The target is a bacterial transcriptional regulator of the DeoR family, or possibly one domain of it.

Target sequence: MEARGGEDVGAAERRQQILELLCQRRKETVSNLAAELGVCERTIRRDIEMLTLQYPIETVCGRYGGGVKLADWYYQGRRRLTPRQTALLRRLAAGLQGEDLEDMNQILVQFAS

Its binding site combines two helical stretches, a short strand and the adjoining loops. Facing it was a helical minibinder of 79 residues.

Starting binder: SSIVPVIMENMRNMFGGREPSKEERKLMRKFFRIIEKFEREGVDEKGIKELEKILYELFGERSKSFMRWVLKLLKHLQQ

Backbone model:
Amino acid sequence: MEARGGEDVGAAERRQQILELLCQRRKETVSNLAAELGVCERTIRRDIEMLTLQYPIETVCGRYGGGVKLADWYYQGRRRLTPRQTALLRRLAAGLQGEDLEDMNQILVQFAS
Amino acid sequence: SSIVPVIMENMRNMFGGREPSKEERKLMRKFFRIIEKFEREGVDEKGIKELEKILYELFGERSKSFMRWVLKLLKHLQQ
């Protein structure tokens, strides 16, 4: 592959990996990202700052460490329900309770259009 | 170098694949005219309040997360 001009290829690859992990997991701690990618937390925070210039990444403050998440409405490259399918599931959700309602709400957050 | 395309792409995600209505498109045009003014002349508090109002009219409570992200982009623009 040709080298990219003006940017360290290793850093760009790491940032792409972070984006892919966030798209899949929706949220993660800076500590876990650092451990998984083999870099320090400061490096992860810098990467998140760069990614936030293009993607709606939110920082989450916690008592035991910082985390990051993609905004609930953001899904990259994912197949989505049609508006008709979304409307159907929202109607059916009115009859759900407990774990079933929670699962339906997660499906709608993830796939609704 | 403009933040308009980035914000527009992410705003499209807020609609979840459906097309915005005529009224929603009018609000979007107003929103982006304010962003473009900020790019030319700098950010001001009156404009920020108007952006918040427009986003709330478009997306209701979901606008809060979107606006927080827009504010980060605007902060970066000022640097």

Every structure and outcome here came from computer prediction, with no laboratory measurement behind it.

In the starting model, the binder's first and fourth helices met the target roughly from T52 to E58 and from W73 to Y75. On the first helix, V6 rested against target Q54, N10 hydrogen-bonded to that residue's backbone, and N10, N13 and M14 gathered around target W73. The fourth helix reached the same tryptophan through S65 and F66. Farther along, binder R68 formed a salt bridge with target E58, W69 and K72 hydrogen-bonded to the target backbone, and L73 and H76 leaned on target L53.

The first mutant combined N13R and L73V, and predicted binding improved. The asparagine at binder position 13 had touched target W73 and Y74 and hydrogen-bonded to the backbone of Y75. Arginine gave up that bond but kept both aromatic neighbours and reached target G77. The shorter valine at binder position 73 only grazed target T52 and L53. Among other shifts, target E58 traded its salt bridge with binder R68 for a hydrogen bond with S65. Arginine's reach may have helped, though neither substitution was tested alone. Both entered the running best.

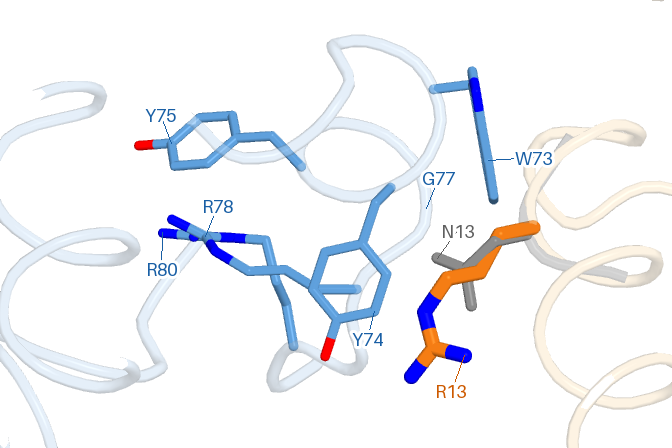
N13R, with the old side chain in gray, the new one in orange and target residues, including W73, Y74, Y75 and G77, in blue. Throughout, dashed lines are the polar contacts of just the one model drawn; the description keeps to bonds found in a majority of the models.

Next came R62D with W69I. Relative to the running best, predicted affinity fell sharply. Binder R62 had only brushed target W73, whereas W69 had lain against target Y55 and P56 and hydrogen-bonded to the backbone of T52. Isoleucine has neither tryptophan's broad ring nor its hydrogen-bond donor, which makes that loss the likelier cause. The mutant could not be placed reliably on the target, so its new contacts were unknown.

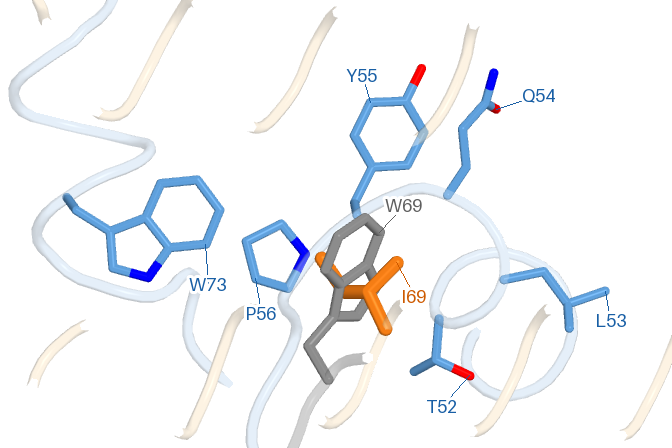
W69I beside target T52, Y55, P56 and their neighbours.

With W69S and K72I, modelled binding deteriorated badly against the running best. Serine left little to fill the space beside target Y55 and P56, and isoleucine replaced a binder lysine that had rested on target T52. Again no dependable arrangement of the complex emerged. The result fit a need for the large ring at binder position 69, although losing the lysine could also have mattered.

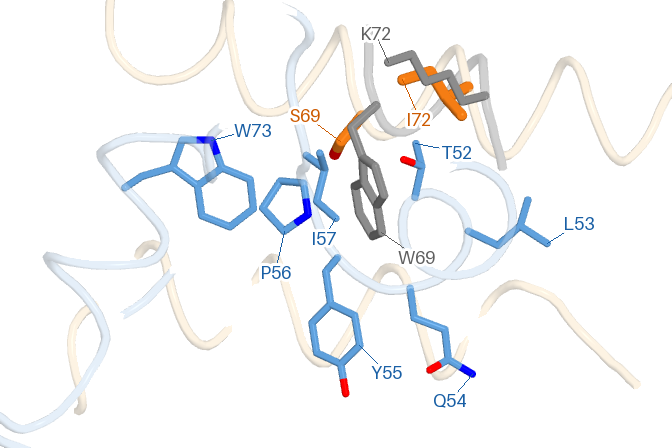
W69S and K72I with target residues T52 through I57 and W73.

For this binder, V6K with F66I was predicted to hinder binding severely. The lysine still met target Q54, as valine had, and the isoleucine still met target W73, as phenylalanine had. Binder R68 even regained its salt bridge to target E58, so the contacts did not explain the drop. Perhaps a flat aromatic ring suited the tryptophan better than a branched chain, or a long, charged residue fit poorly at binder position 6.

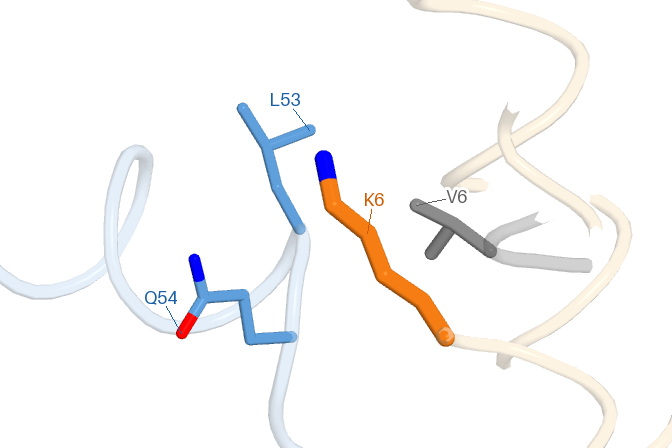
V6K next to target L53 and Q54.

In the case of R12A and W69Q, computed binding suffered heavily. Binder R12, on the first helix, had no steady contact with the target at this stage, so suspicion fell once more on W69. Glutamine can donate a hydrogen bond, but it cannot cover target Y55 and P56 as an indole ring does, and the mutant's position was left uncertain. Branched, small and polar replacements had now all fared alike, though always alongside a second substitution.

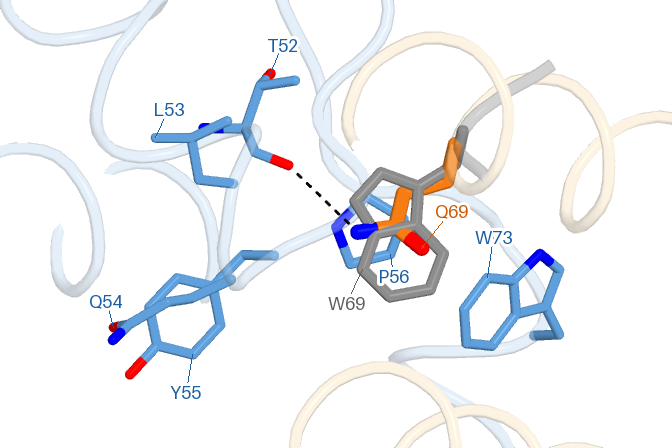
W69Q among target residues including T52, Y55 and P56.

Another mutant paired N10T with H76W. Its expected affinity was far below that of the running best. Binder N10 had hydrogen-bonded to the backbone of target Q54 while touching W73, and binder H76 had sat against target L53. Threonine may have been too short to make the same bond, or tryptophan too bulky for histidine's place. Without a trustworthy model of the complex, these possibilities could not be separated.

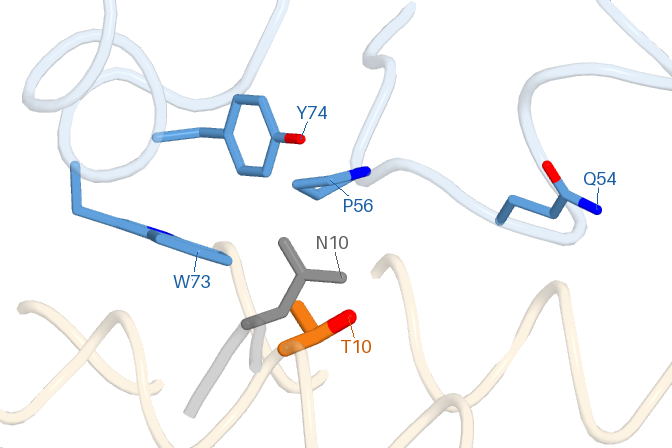
N10T with target Q54, P56, W73 and Y74.

With R13I and L55A, predicted binding improved over the running best. Arginine had touched target W73, Y74 and G77, while isoleucine kept only Y74. Binder position 55, on the third helix, made no lasting target contact before or after. Elsewhere, binder R68 recovered its salt bridge with target E58, and K72 drew away from target T52. A compact hydrophobic side chain plausibly suited the tyrosine ring, but an indirect effect of the alanine could not be excluded. Both substitutions were carried forward.

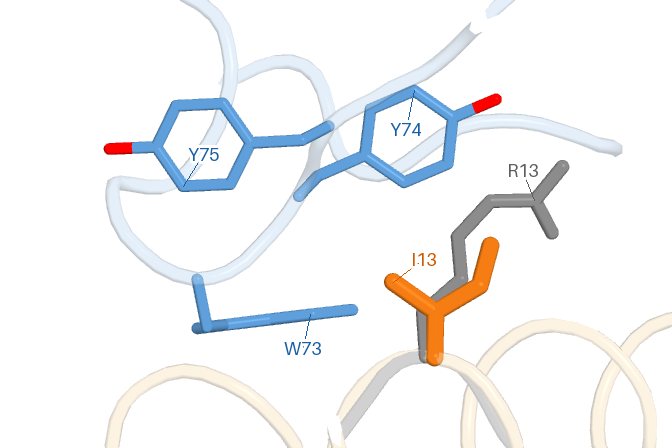
R13I near target W73, Y74 and Y75, with the old binder laid onto the new pose.

Together, M14L and G16W hindered binding in the prediction. Leucine touched target W73 just as methionine had, and the new tryptophan, in a binder loop, made only glancing contact with target Y75 where glycine had made none. These contacts offered little explanation. Glycine allows backbone shapes that other residues resist, so replacing it may have strained the loop, or leucine may have been a poorer fit.

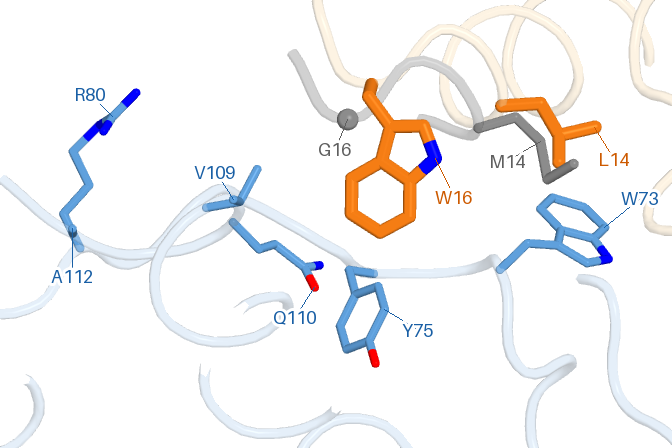
G16W and M14L with target residues including W73, Y75 and R80.

As for N10Y with G16F, modelled binding suffered greatly. Tyrosine put a large ring where a small amide had bonded to the backbone of target Q54, and phenylalanine replaced the loop glycine, which had no regular target partner. No reliable placement was found for this mutant. It was the second replacement of binder N10 to end this way, suggesting that asparagine's size and hydrogen bonding mattered there.

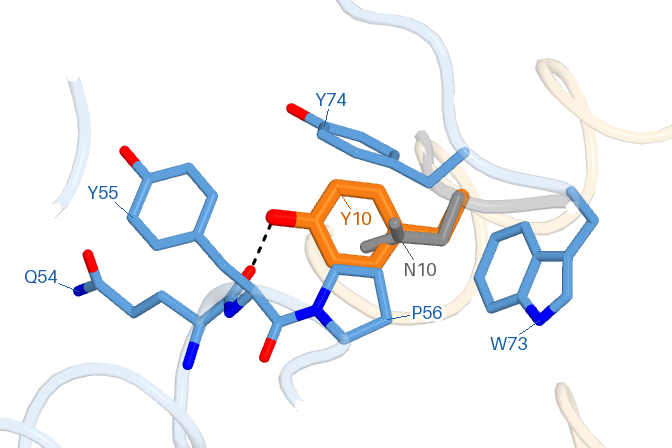
N10Y alongside target Q54, Y55, P56, W73 and Y74.

Then came S1H with V6S. Predicted affinity was neither clearly raised nor lowered. The binder's first residue made no steady target contact in either form. At position 6, serine exchanged valine's contact with target Q54 for a hydrogen bond to the backbone of L53, and binder I13 picked up target G77. Valine therefore seemed dispensable, but the running best stayed as it was.

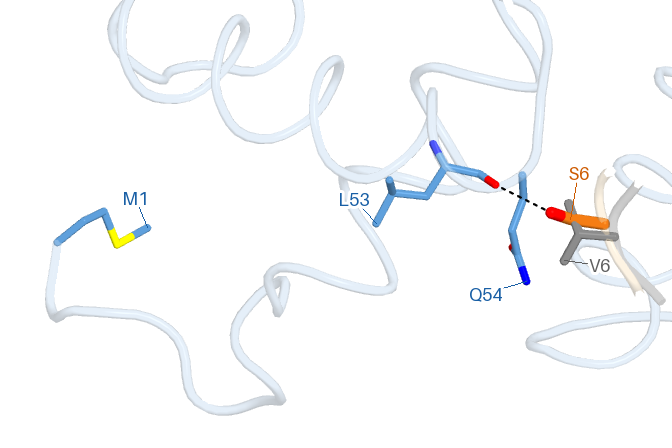
V6S close to target M1, L53 and Q54.

With V6A and M14I, computed binding rose above that of the running best. Alanine only skimmed target L53 and Q54, where valine had pressed against Q54, and isoleucine took over methionine's contact with target W73. Meanwhile, binder I13 gained target G77 and R78, and K72 returned to target T52. A smaller residue at position 6 and a less flexible one at 14 may have let the binder settle more snugly, though their contributions could not be told apart. Both were kept.

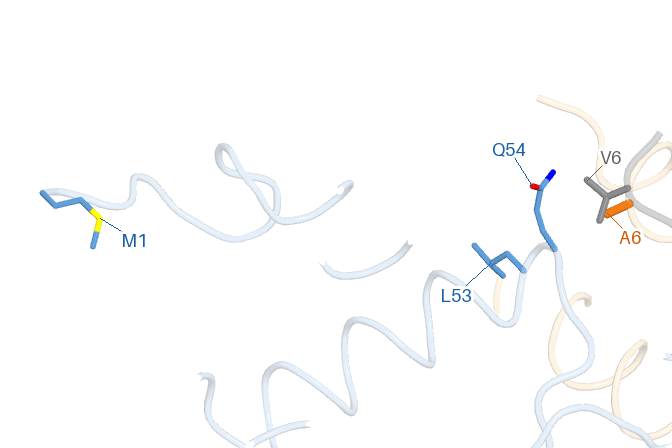
V6A with target M1, L53 and Q54.

The pair K37R and I48V was predicted to be roughly neutral for binding. These positions lay on the binder's second and third helices, and neither engaged the target before or after. Both substitutions were also conservative, preserving a positive charge and a branched hydrophobic side chain, which probably explains the quiet result. Neither was retained.

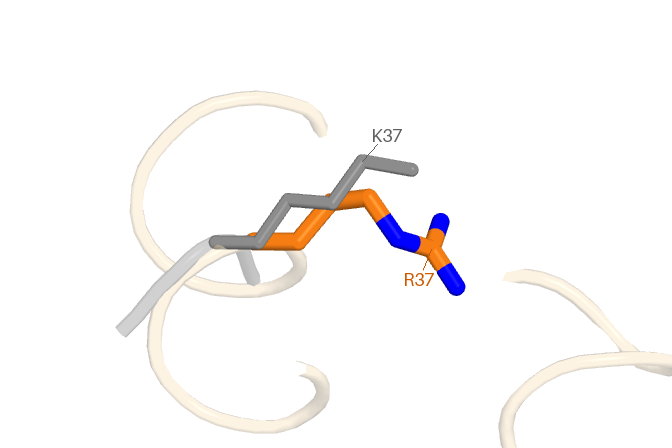
K37R, with no target residue near enough to be drawn.

When N10Y was combined with R68K, predicted binding dropped steeply. By now binder R68 made only faint contact with target E58, while N10 still held the backbone of target Q54 and touched W73. The mutant had no well-defined position on the target. Because the loop glycine was intact this time, the result strengthened the inference that tyrosine was a poor stand-in for N10.

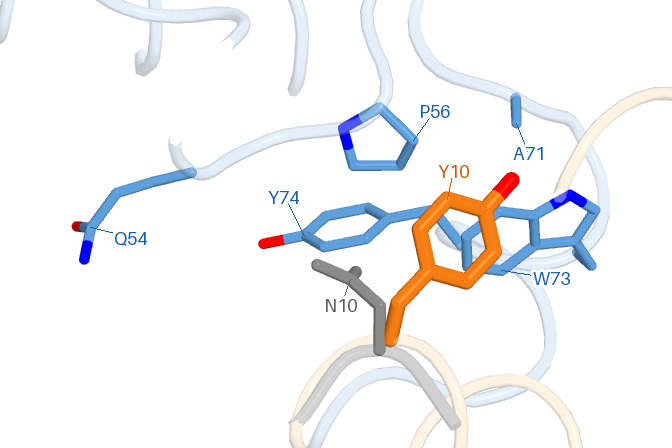
N10Y near target Q54, P56, A71, W73 and Y74, with the mutant laid onto the earlier design's pose.

The following mutant joined I13Y to R68K. Relative to the running best, modelled affinity was lowered. Tyrosine kept isoleucine's contacts with target Y74, G77 and R78 but lost W73, and lysine lost arginine's light touch on target E58. Binder N10 gained contacts with target P56 and Y74, evidently without making up the difference. This decline was milder than the previous one despite the shared R68K, which again pointed to N10Y as the more damaging change.

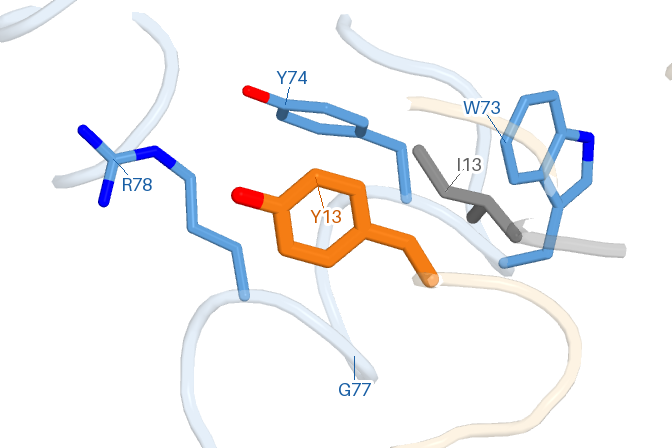
I13Y facing target W73, Y74, G77 and R78.

With R12Q and I13Y, predicted binding weakened against the running best. Binder R12 had come to lie against target R79, bringing two positive charges close together. Glutamine removed that possible repulsion, but also the contact. Tyrosine again reached target Y74, G77 and R78 while missing W73. Two declines sharing I13Y suggested that isoleucine fit this patch better, although neither mutant isolated the substitution.

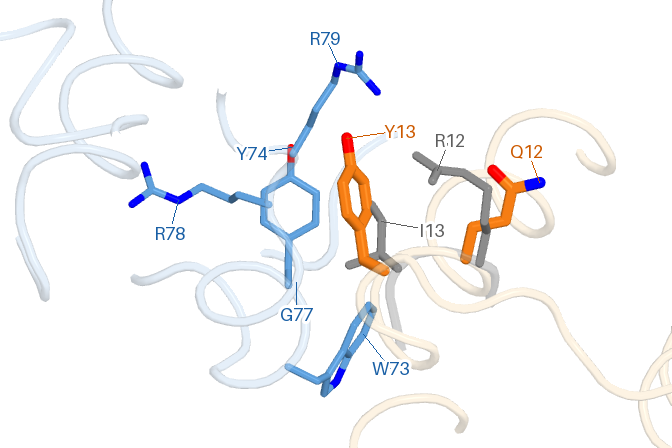
I13Y and R12Q with target W73, Y74, G77, R78 and R79.

For this binder, S65F with H76V left expected binding about the same. Serine had hydrogen-bonded to target E58 and W73, whereas phenylalanine spread across target P56, I57, E58, K69, L70 and A71. Valine preserved histidine's contact with target L53. Binder N10 and V73 gained contacts with target P56 and L53 respectively, but I13 lost target W73, G77 and R78. The new packing may simply have balanced what was given up, and the pair was not adopted.

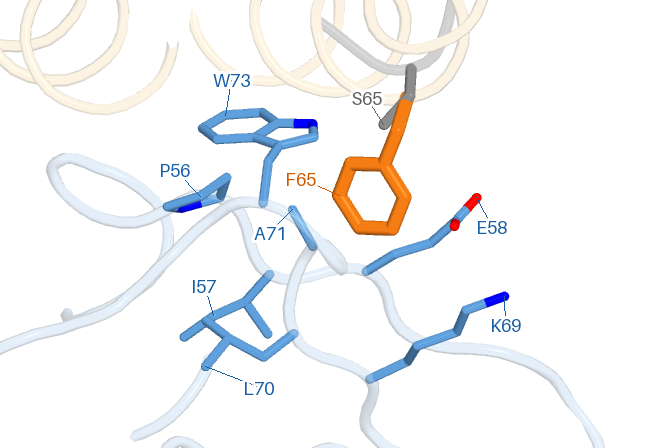
S65F among target P56, I57, E58, K69, L70, A71 and W73.

The best design overall was thus the one established by V6A and M14I. It differed from the start by V6A, N13I, M14I, L55A and L73V, and it was predicted to bind far better, with a confidently modelled interface.

Final binder: SSIVPAIMENMRIIFGGREPSKEERKLMRKFFRIIEKFEREGVDEKGIKELEKIAYELFGERSKSFMRWVLKVLKHLQQ

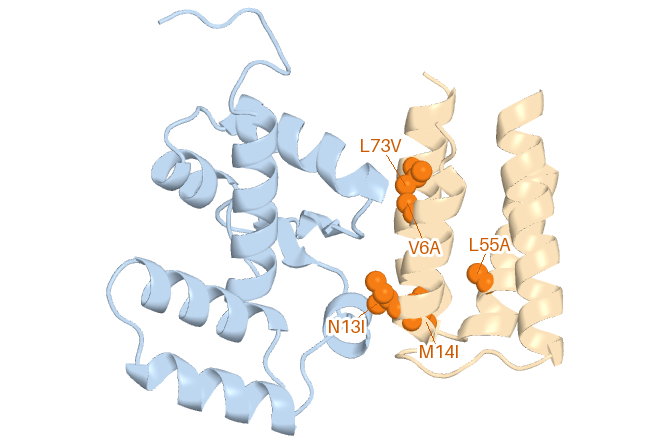
The whole final complex, with the target in pale blue, the binder in pale orange and side chains that differ from the start as orange spheres.

For this target, the predictions favored a binder that surrounded W73 and hydrogen-bonded to the exposed backbone between T52 and I57. The clearest anchors appeared to be binder N10, a small amide reaching the backbone of target Q54, and binder W69, whose ring covered target Y55 and P56 while it bonded to the nearby backbone. Around target W73, the favored set was isoleucine at binder positions 13 and 14, phenylalanine at 66 and a hydrogen-bonding serine at 65. Binder K72 held target T52 and I57, and H76 covered target L53, though phenylalanine at 65 with valine at 76 served about equally well. Binder position 6 accommodated small side chains.

The predictions argued most strongly against replacing binder N10 or W69. They also disfavored tyrosine at 13, bulky aromatics in place of the loop glycine at 16, and lysine at 6 combined with isoleucine at 66, with the caution that each of these lessons came from paired substitutions.